# Tuning a nanobody against a Streptomyces DUF7660 protein

A lone phenylalanine stands out in the site considered here, a mostly helical surface that also carries several acidic side chains. The target is a DUF7660 domain-containing protein from Streptomyces, possibly just one domain of it, and the binder is a nanobody (VHH). All structures and binding effects below come from a structure prediction model, not from experiments.

Target sequence: MTSVDEWPEAHVFNSRQDVVDLIASARVNLAEHPEHWLNSDLDSFLDAMGAFLNGITNMYINRGIEEPPQPDWQLLATIILAGRDYE

Starting nanobody: ELQLVESGGGLVQAGGSLTVSCAASGFTFFIPDMGWSRQAPGKERELVAYIDPGGSTYYEDTVKGRFTISRDNAKNTLYLQMNSLKPEDTAMYYCARVNAKSGKPSYWGQGTQVTVSG

The predicted pose of the binder on its target:
Amino acid sequence: MTSVDEWPEAHVFNSRQDVVDLIASARVNLAEHPEHWLNSDLDSFLDAMGAFLNGITNMYINRGIEEPPQPDWQLLATIILAGRDYE
Amino acid sequence: ELQLVESGGGLVQAGGSLTVSCAASGFTFFIPDMGWSRQAPGKERELVAYIDPGGSTYYEDTVKGRFTISRDNAKNTLYLQMNSLKPEDTAMYYCARVNAKSGKPSYWGQGTQVTVSG
């Protein structure tokens, strides 16, 4: 099981199962290493997810890619990681 | 485990250039805002630049146009390219994770010394 401590930007999440696996890894990591989480309680985790997503259009613009018309599995995985590590 | 390790500091003459680097580990590097703070002798630590996950940058007025922050998310590395250096840029330079809401560092490394002479 890949640790959520150091996911590379290039990692591809392109299926429901990829996101399910990420969430499972995050739960194990939270149980074993809560001190690695910037946002280890539910309120701060949800706040970080929302804040990151609210700014997501600038991320697509700055990377020179078009924002997808519908959310994809990559976006879902990314906001979960942001819940942990975005402040 | 969470580590920010700065390198590349040194002695440089006024008007010169220097690039400092920060190797990051122990967190998902491409997610948080990252930045550089500096602390001159007898002064408070100040944030001089930061870069958000999308690549948008912010610079303190005293370094605008001279300093360039960048990140290489594939290498988990943050850079600060410093041009047209002045003696007042002499400081310990710290790589930092930056809280996006407050704009303030939440964690920083041990620093690398930059000394500008002349």
């Amino acid at each position: 099981m890949t640790s959520v401590d150091e996911w590379p930007e290039a990692h591809v999440f392109n299926s429901r199962q990829d996101v399910v696996d990420l969430i499972a890894s995050a739960r194990v990591n939270l149980a074993e290493h809560p001190e690695h989480w910037l946002n280890s309680d539910l309120d701060s985790f949800l706040d970080a997810m929302g804040a990151f997503l609210n700014g997501i259009t600038n991320m697509y613009i700055n990377r020179g890619i078009e924002e997808p018309p519908q959310p994809d599995w990559q976006l879902l995985a990314t906001i979960i990681l942001a819940g942990r590590d975005y402040e | 485990e969470l580590q920010l390790v700065e390198s590349g500091g040194g002695l440089v003459q006024a008007g010169g250039s220097l690039t400092v680097s920060c190797a990051a580990s122990g967190f998902t590097f491409f997610i948080p805002d990252m930045g550089w703070s500096r602390q001159a002798p007898g002064k408070e630590r100040e944030l001089v630049a930061y870069i958000d996950p999308g690549g948008s940058t912010y610079y303190e007025d005293t370094v605008k146009g001279r300093f360039t922050i960048s990140r290489d998310n594939a290498k988990n590395t943050l850079y600060l390219q410093m041009n047209s250096l002045k003696p007042e840029d002499t400081a310990m330079y710290y790589c930092a994770r930056v809280n996006a809401k407050s704009g303030k560092p939440s964690y920083w490394g041990q620093g690398t010394q930059v000394t500008v002479s002349g």

Numbering runs sequentially along each chain, without an antibody numbering scheme. Mutations always refer to the nanobody, and each mutant is built on and compared with the working design, meaning the best one so far.

## 1. T28F+P53L+N99Y

T28F+P53L+N99Y is predicted to bind worse than the starting nanobody. It puts a larger, more hydrophobic residue into each of the three CDRs. Neither sequence docks convincingly, so contacts cannot explain the drop, and the start remains the working design.

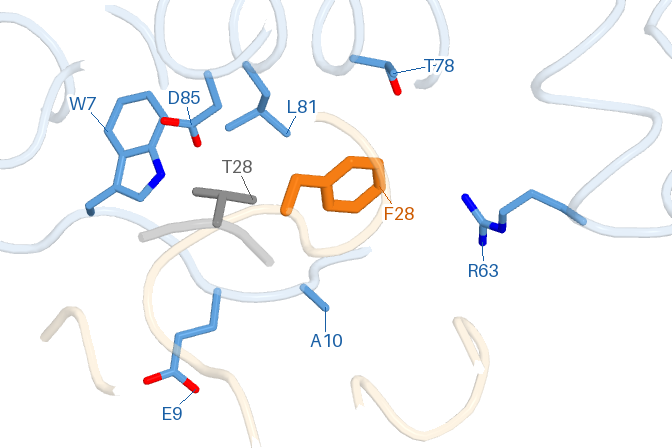
T28F is shown with the old side chain in gray, the new one in orange, and target residues including W7, E9, L81 and D85 in blue. Throughout, dashed lines are the polar contacts of just the one model drawn; the description keeps to bonds found in a majority of the models.

## 2. I31V

On its own, I31V underperforms in silico. It trims one carbon from a branched CDR1 side chain, and the nanobody still has no reliable placement on the target.

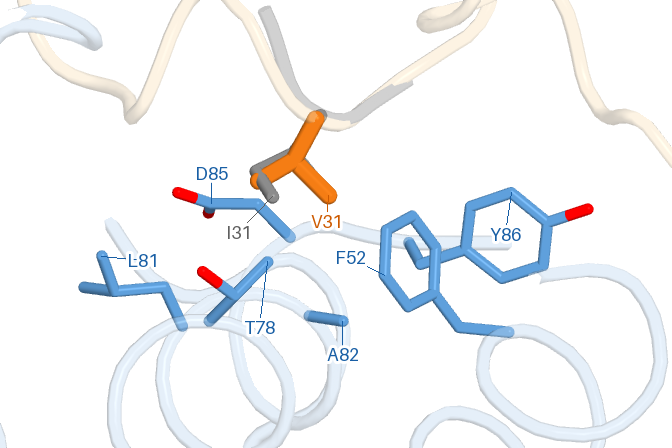
I31V is shown with target F52, L81, A82, D85 and Y86.

## 3. R97G

R97G is predicted to diminish binding. Glycine removes a positive charge from the base of CDR3 and frees the backbone, but the docking is too uncertain to say whether either matters.

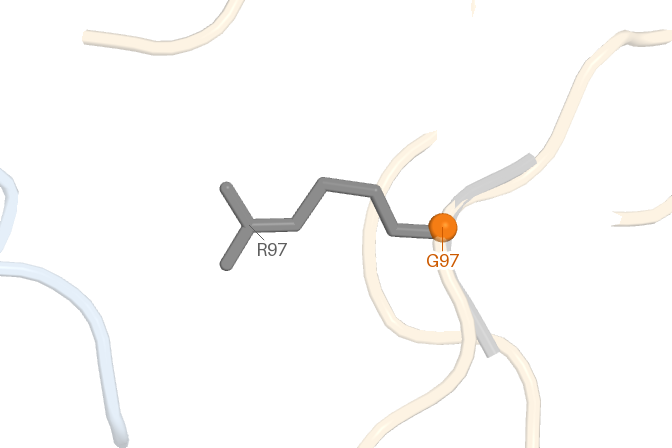
R97G is shown with the old binder laid onto the new pose and no target residue close enough to draw.

## 4. G26Y

G26Y leaves predicted binding about the same. The new CDR1 tyrosine rests against target H36, where the glycine had no dependable position. That contact brings no clear advantage, so the mutation is not kept.

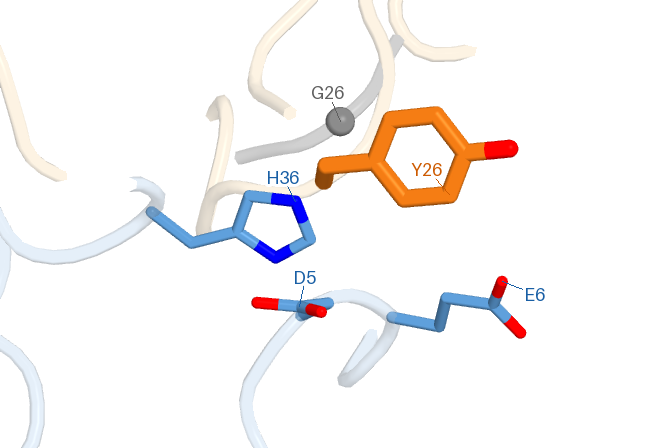
G26Y is shown beside target D5, E6 and H36.

## 5. F30E+R97K+N99R

By the score, F30E+R97K+N99R is inferior to the start. CDR1 trades an aromatic ring for an acid, while CDR3 swaps one basic residue and gains another. Without a trustworthy complex, the cause stays open.

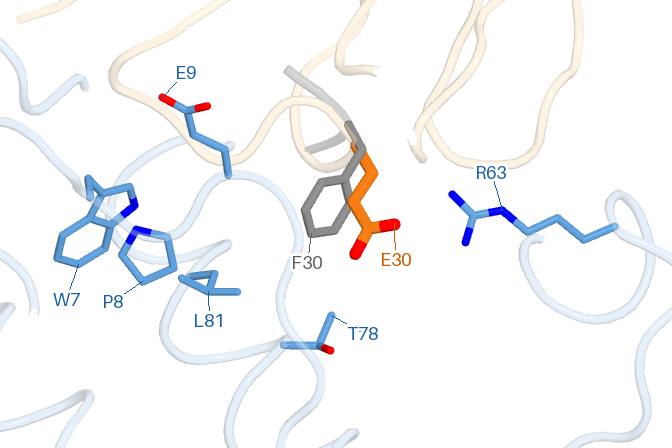
F30E is shown with target residues including W7, P8, E9 and L81.

## 6. F27V+I31V+G54Y

F27V+I31V+G54Y outperforms the start in silico and becomes the working design. The nanobody now takes up a defined position. In CDR1, V27 lies against target D85 and forms a main-chain hydrogen bond with target D5, while V31 nestles against target L81, A82, D85 and Y86.

In CDR2, Y54 covers the helical patch formed by target F52, G55, I56, N58 and M59. It also hydrogen bonds to the backbone of target F52, and its own backbone bonds to target N62. Tyrosine plausibly suits this spot because target G55, having no side chain, leaves room for a ring. This mutant alone cannot divide the credit, though I31V by itself does not help in mutant 2.

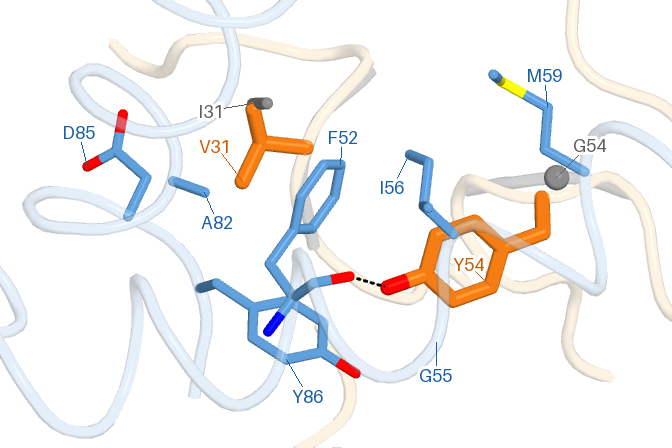
I31V and G54Y are shown with target F52, G55, I56, M59, A82, D85 and Y86.

## 7. V31S+D33T+Y54F

V31S+D33T+Y54F is predicted to bind far worse, and the defined docking disappears. Serine puts a small polar group where V31 made nonpolar contacts, and phenylalanine lacks the hydroxyl that lets Y54 bond to the backbone of target F52. Binder D33 only grazed target Y86, so the other two mutations are likelier culprits, but none is isolated.

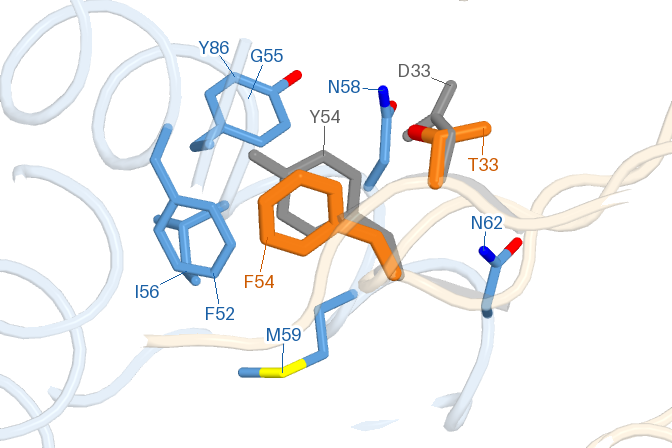
Y54F and D33T are laid onto the earlier design's pose, near target F52, G55, M59, N62 and Y86.

## 8. T28V+P53Y+V98K

T28V+P53Y+V98K underperforms badly in silico, leaving no credible complex. Binder T28 touched target L81 and hydrogen bonded to target D85 through both backbone and side chain. Valine has a similar shape but cannot make the side-chain bond. Binder P53 sat against target F52 and Y86, where tyrosine may be too large, and binder V98 only brushed target E87. Any of these mutations could contribute.

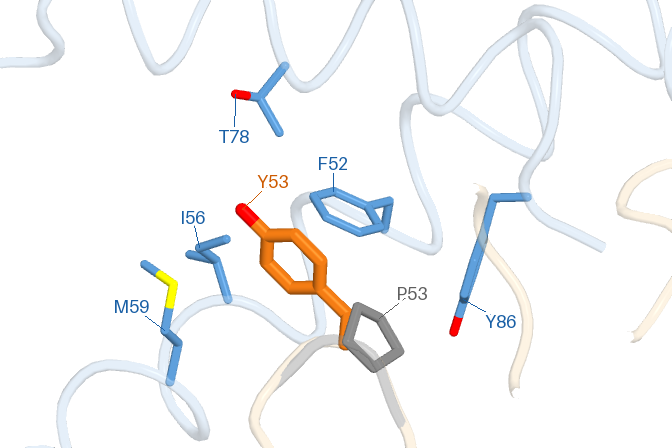
P53Y is laid onto the earlier design's pose, with target F52, I56, M59, T78 and Y86.

## 9. P32V

P32V is predicted to boost binding and is carried forward. The CDR1 proline hardly reached target D85, whereas valine sits against it. Nearby, binder F30 gains contact with target L81, and binder R97 gains a hydrogen bond to the backbone of target D85. Binder V31 picks up target F52 while giving up target L81, D85 and Y86. Releasing proline's backbone constraint may let the loop settle, so the benefit need not come from the valine contact alone.

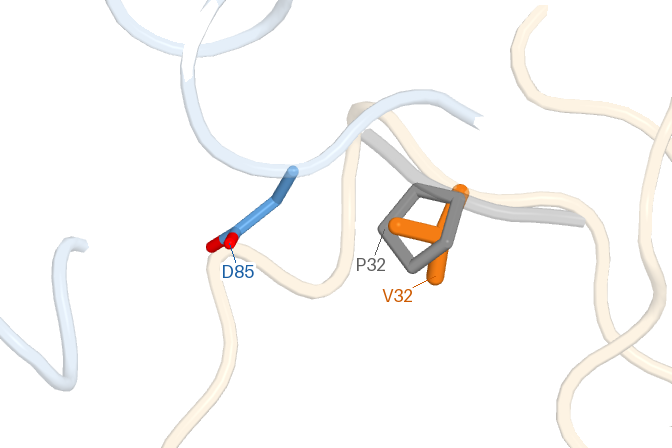
P32V is shown next to target D85.

## 10. Y54G+K101A+S106G

Y54G+K101A+S106G is far inferior by the score, and the model can no longer place the nanobody with confidence. The ring of Y54 leaves the target helix, and CDR3 loses both the K101 salt bridge to target D47 and the S106 hydrogen bond to target E87. Stripping two loops at once probably leaves too little to orient the binder.

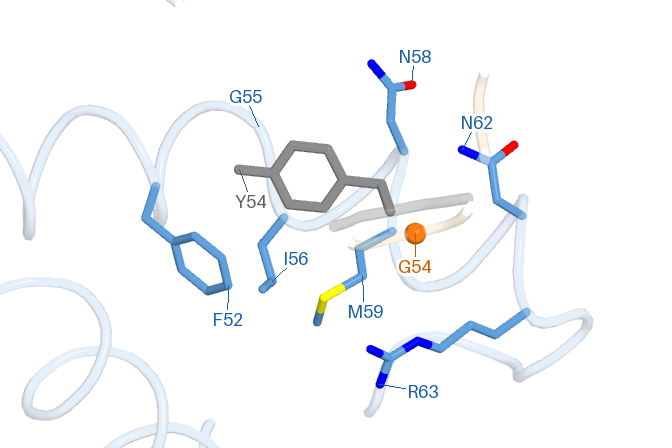
Y54G is shown with target residues including F52, G55, I56, M59 and N62.

## 11. V32N

Predicted binding diminishes sharply with V32N. Asparagine replaces valine's packing against target D85 with a hydrogen bond to that residue's backbone. Binder V31 regains target D85, but binder R97 loses its own bond to that backbone, binder P53 leaves target Y86, and binder E1 loses its backbone bond to target H36. The new hydrogen bond apparently does not repay those losses and the cost of taking an amide out of water.

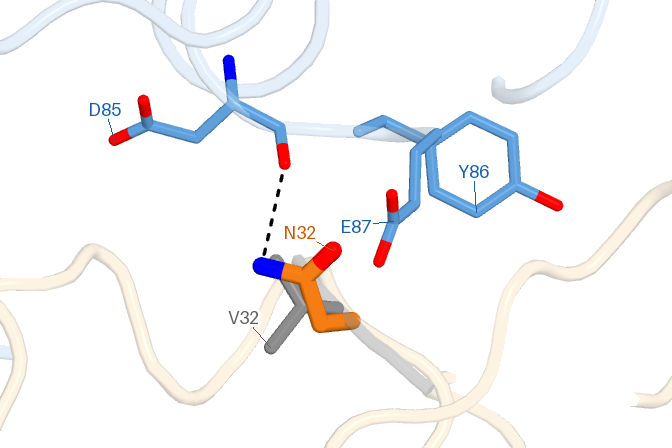
V32N is shown with target D85, Y86 and E87.

## 12. S56F

With S56F, the nanobody is predicted to bind much worse. The CDR2 serine hydrogen bonded to target N62, while phenylalanine leans on target N58 and N62. Both are polar amides, so the ring probably shields them from water without offering a good hydrogen-bonding partner.

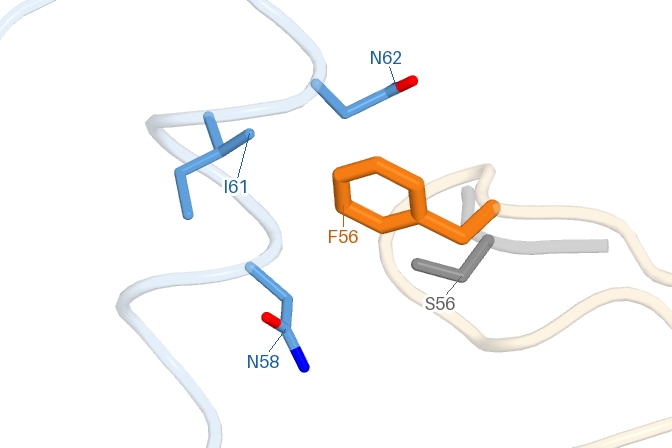
S56F is shown with target N58, I61 and N62.

## 13. V27F+V31I+Y54G

V27F+V31I+Y54G underperforms by a wide margin in silico, and the docking becomes uncertain again. This undoes mutant 6 while keeping P32V. Larger residues replace V27, which met target D85, and V31, which met target F52 and A82, and the tyrosine is gone. Binder V32 apparently cannot establish the interface by itself.

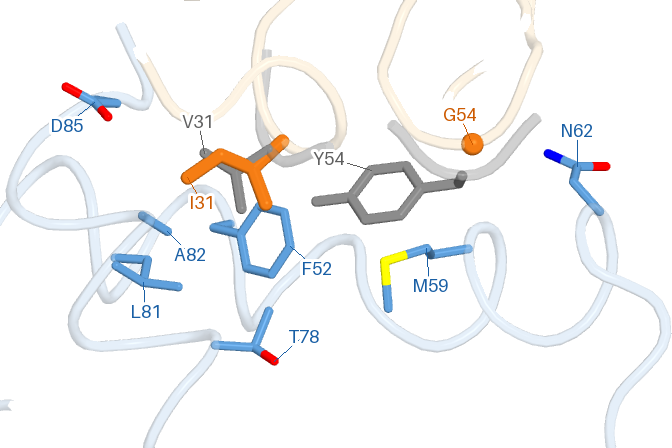
Y54G and V31I are shown with target residues including F52, M59, N62, L81 and A82.

## 14. G26Y+V27T+R97N

The score puts G26Y+V27T+R97N far below the working design, despite several new contacts. Binder Y26 meets target H36 and bonds through its backbone to target R84, while binder T27 hydrogen bonds to target D5 and D85. Main-chain bonds also appear from binder E1 to target E35 and from binder A100 to target E87.

Against that, binder R97 had lain along target L38 and E87, formed a salt bridge with the latter and bonded to the backbone of target D85. The shorter asparagine scarcely reaches L38 or E87. That loss is a plausible cause, though the CDR1 mutations may also cost something.

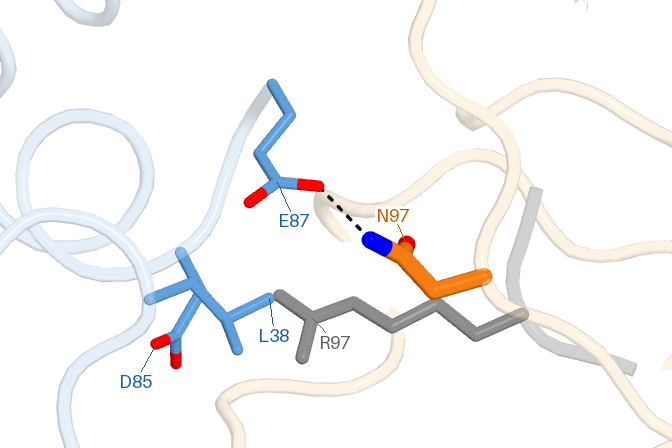
R97N is shown with target L38, D85 and E87.

## 15. Y54G

Y54G alone is predicted to diminish binding greatly. Glycine merely skims target M59, N62 and R63, so the broad helix contact and the hydrogen bonds to target F52 and N62 are gone. Binder P53 also loses target Y86. This isolates binder Y54 as a major contributor, although it does not separate the ring's role from the hydroxyl's.

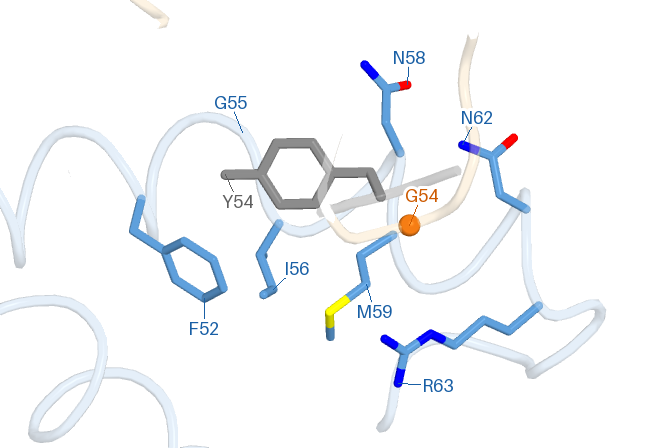
Y54G is shown against target F52, G55, I56, N58, M59, N62 and R63.

## 16. R97H

R97H is superior by the score and is kept. Histidine maintains the packing against target L38 and E87 but gives up arginine's salt bridge and its bond to the backbone of target D85. Binder A100 gains a main-chain bond with target E87, binder S106 loses its bond to that glutamate, and binder V31 regains target D85.

Filling this space seems to matter more than the salt bridge. That would fit the poor showing of asparagine in mutant 14, which gains the same A100 bond but little packing. Glycine and lysine also appear in losing mutants, but those lack a defined interface and cannot test the idea.

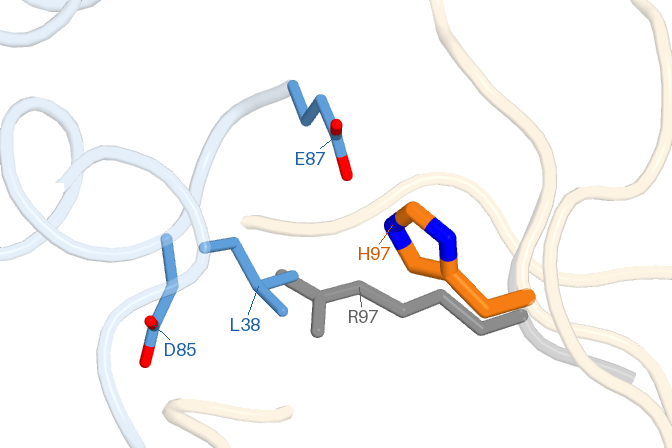
R97H is shown with target L38, D85 and E87.

## What this target wants from a binder

The best design overall is F27V+I31V+P32V+G54Y+R97H. It is predicted to bind far better than the start, with a confidently modelled interface.

Final nanobody: ELQLVESGGGLVQAGGSLTVSCAASGVTFFVVDMGWSRQAPGKERELVAYIDPYGSTYYEDTVKGRFTISRDNAKNTLYLQMNSLKPEDTAMYYCAHVNAKSGKPSYWGQGTQVTVSG

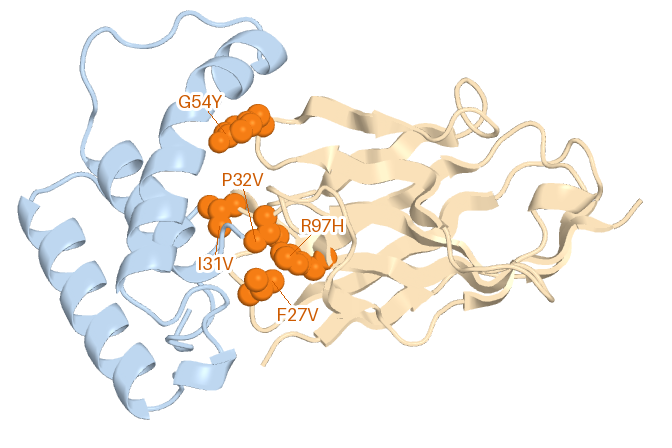
The final complex is shown with the target in pale blue, the binder in pale orange, and side chains that differ from the start as orange spheres.

The predictions most clearly favor tyrosine at binder position 54, lying across the target helix from F52 to M59. Beside it they favor a small hydrogen-bonding residue at 56, facing target N62. Binder P53 fits against target F52 and Y86, though it is never changed alone.

In CDR1, the favored arrangement gathers compact side chains around target D85: valines at 27, 31 and 32, with T28 supplying hydrogen bonds. Of these, only V32 has its benefit shown by single mutations. Binder F30 extends the contact to target P8, E9 and L81, and framework N73 bonds to target E9.

In CDR3, the predictions prefer histidine to arginine at 97, against target L38 and E87. The modelled interface also has binder A100 against target Y86 and bonded to the backbone of target E87, and binder K101 paired with target D47.

The computed results argue against glycine at binder position 54, asparagine at 32 and phenylalanine at 56. They also caution against judging a mutation by one added hydrogen bond or one lost salt bridge, since close packing and the response of neighboring residues appear to matter more on this surface.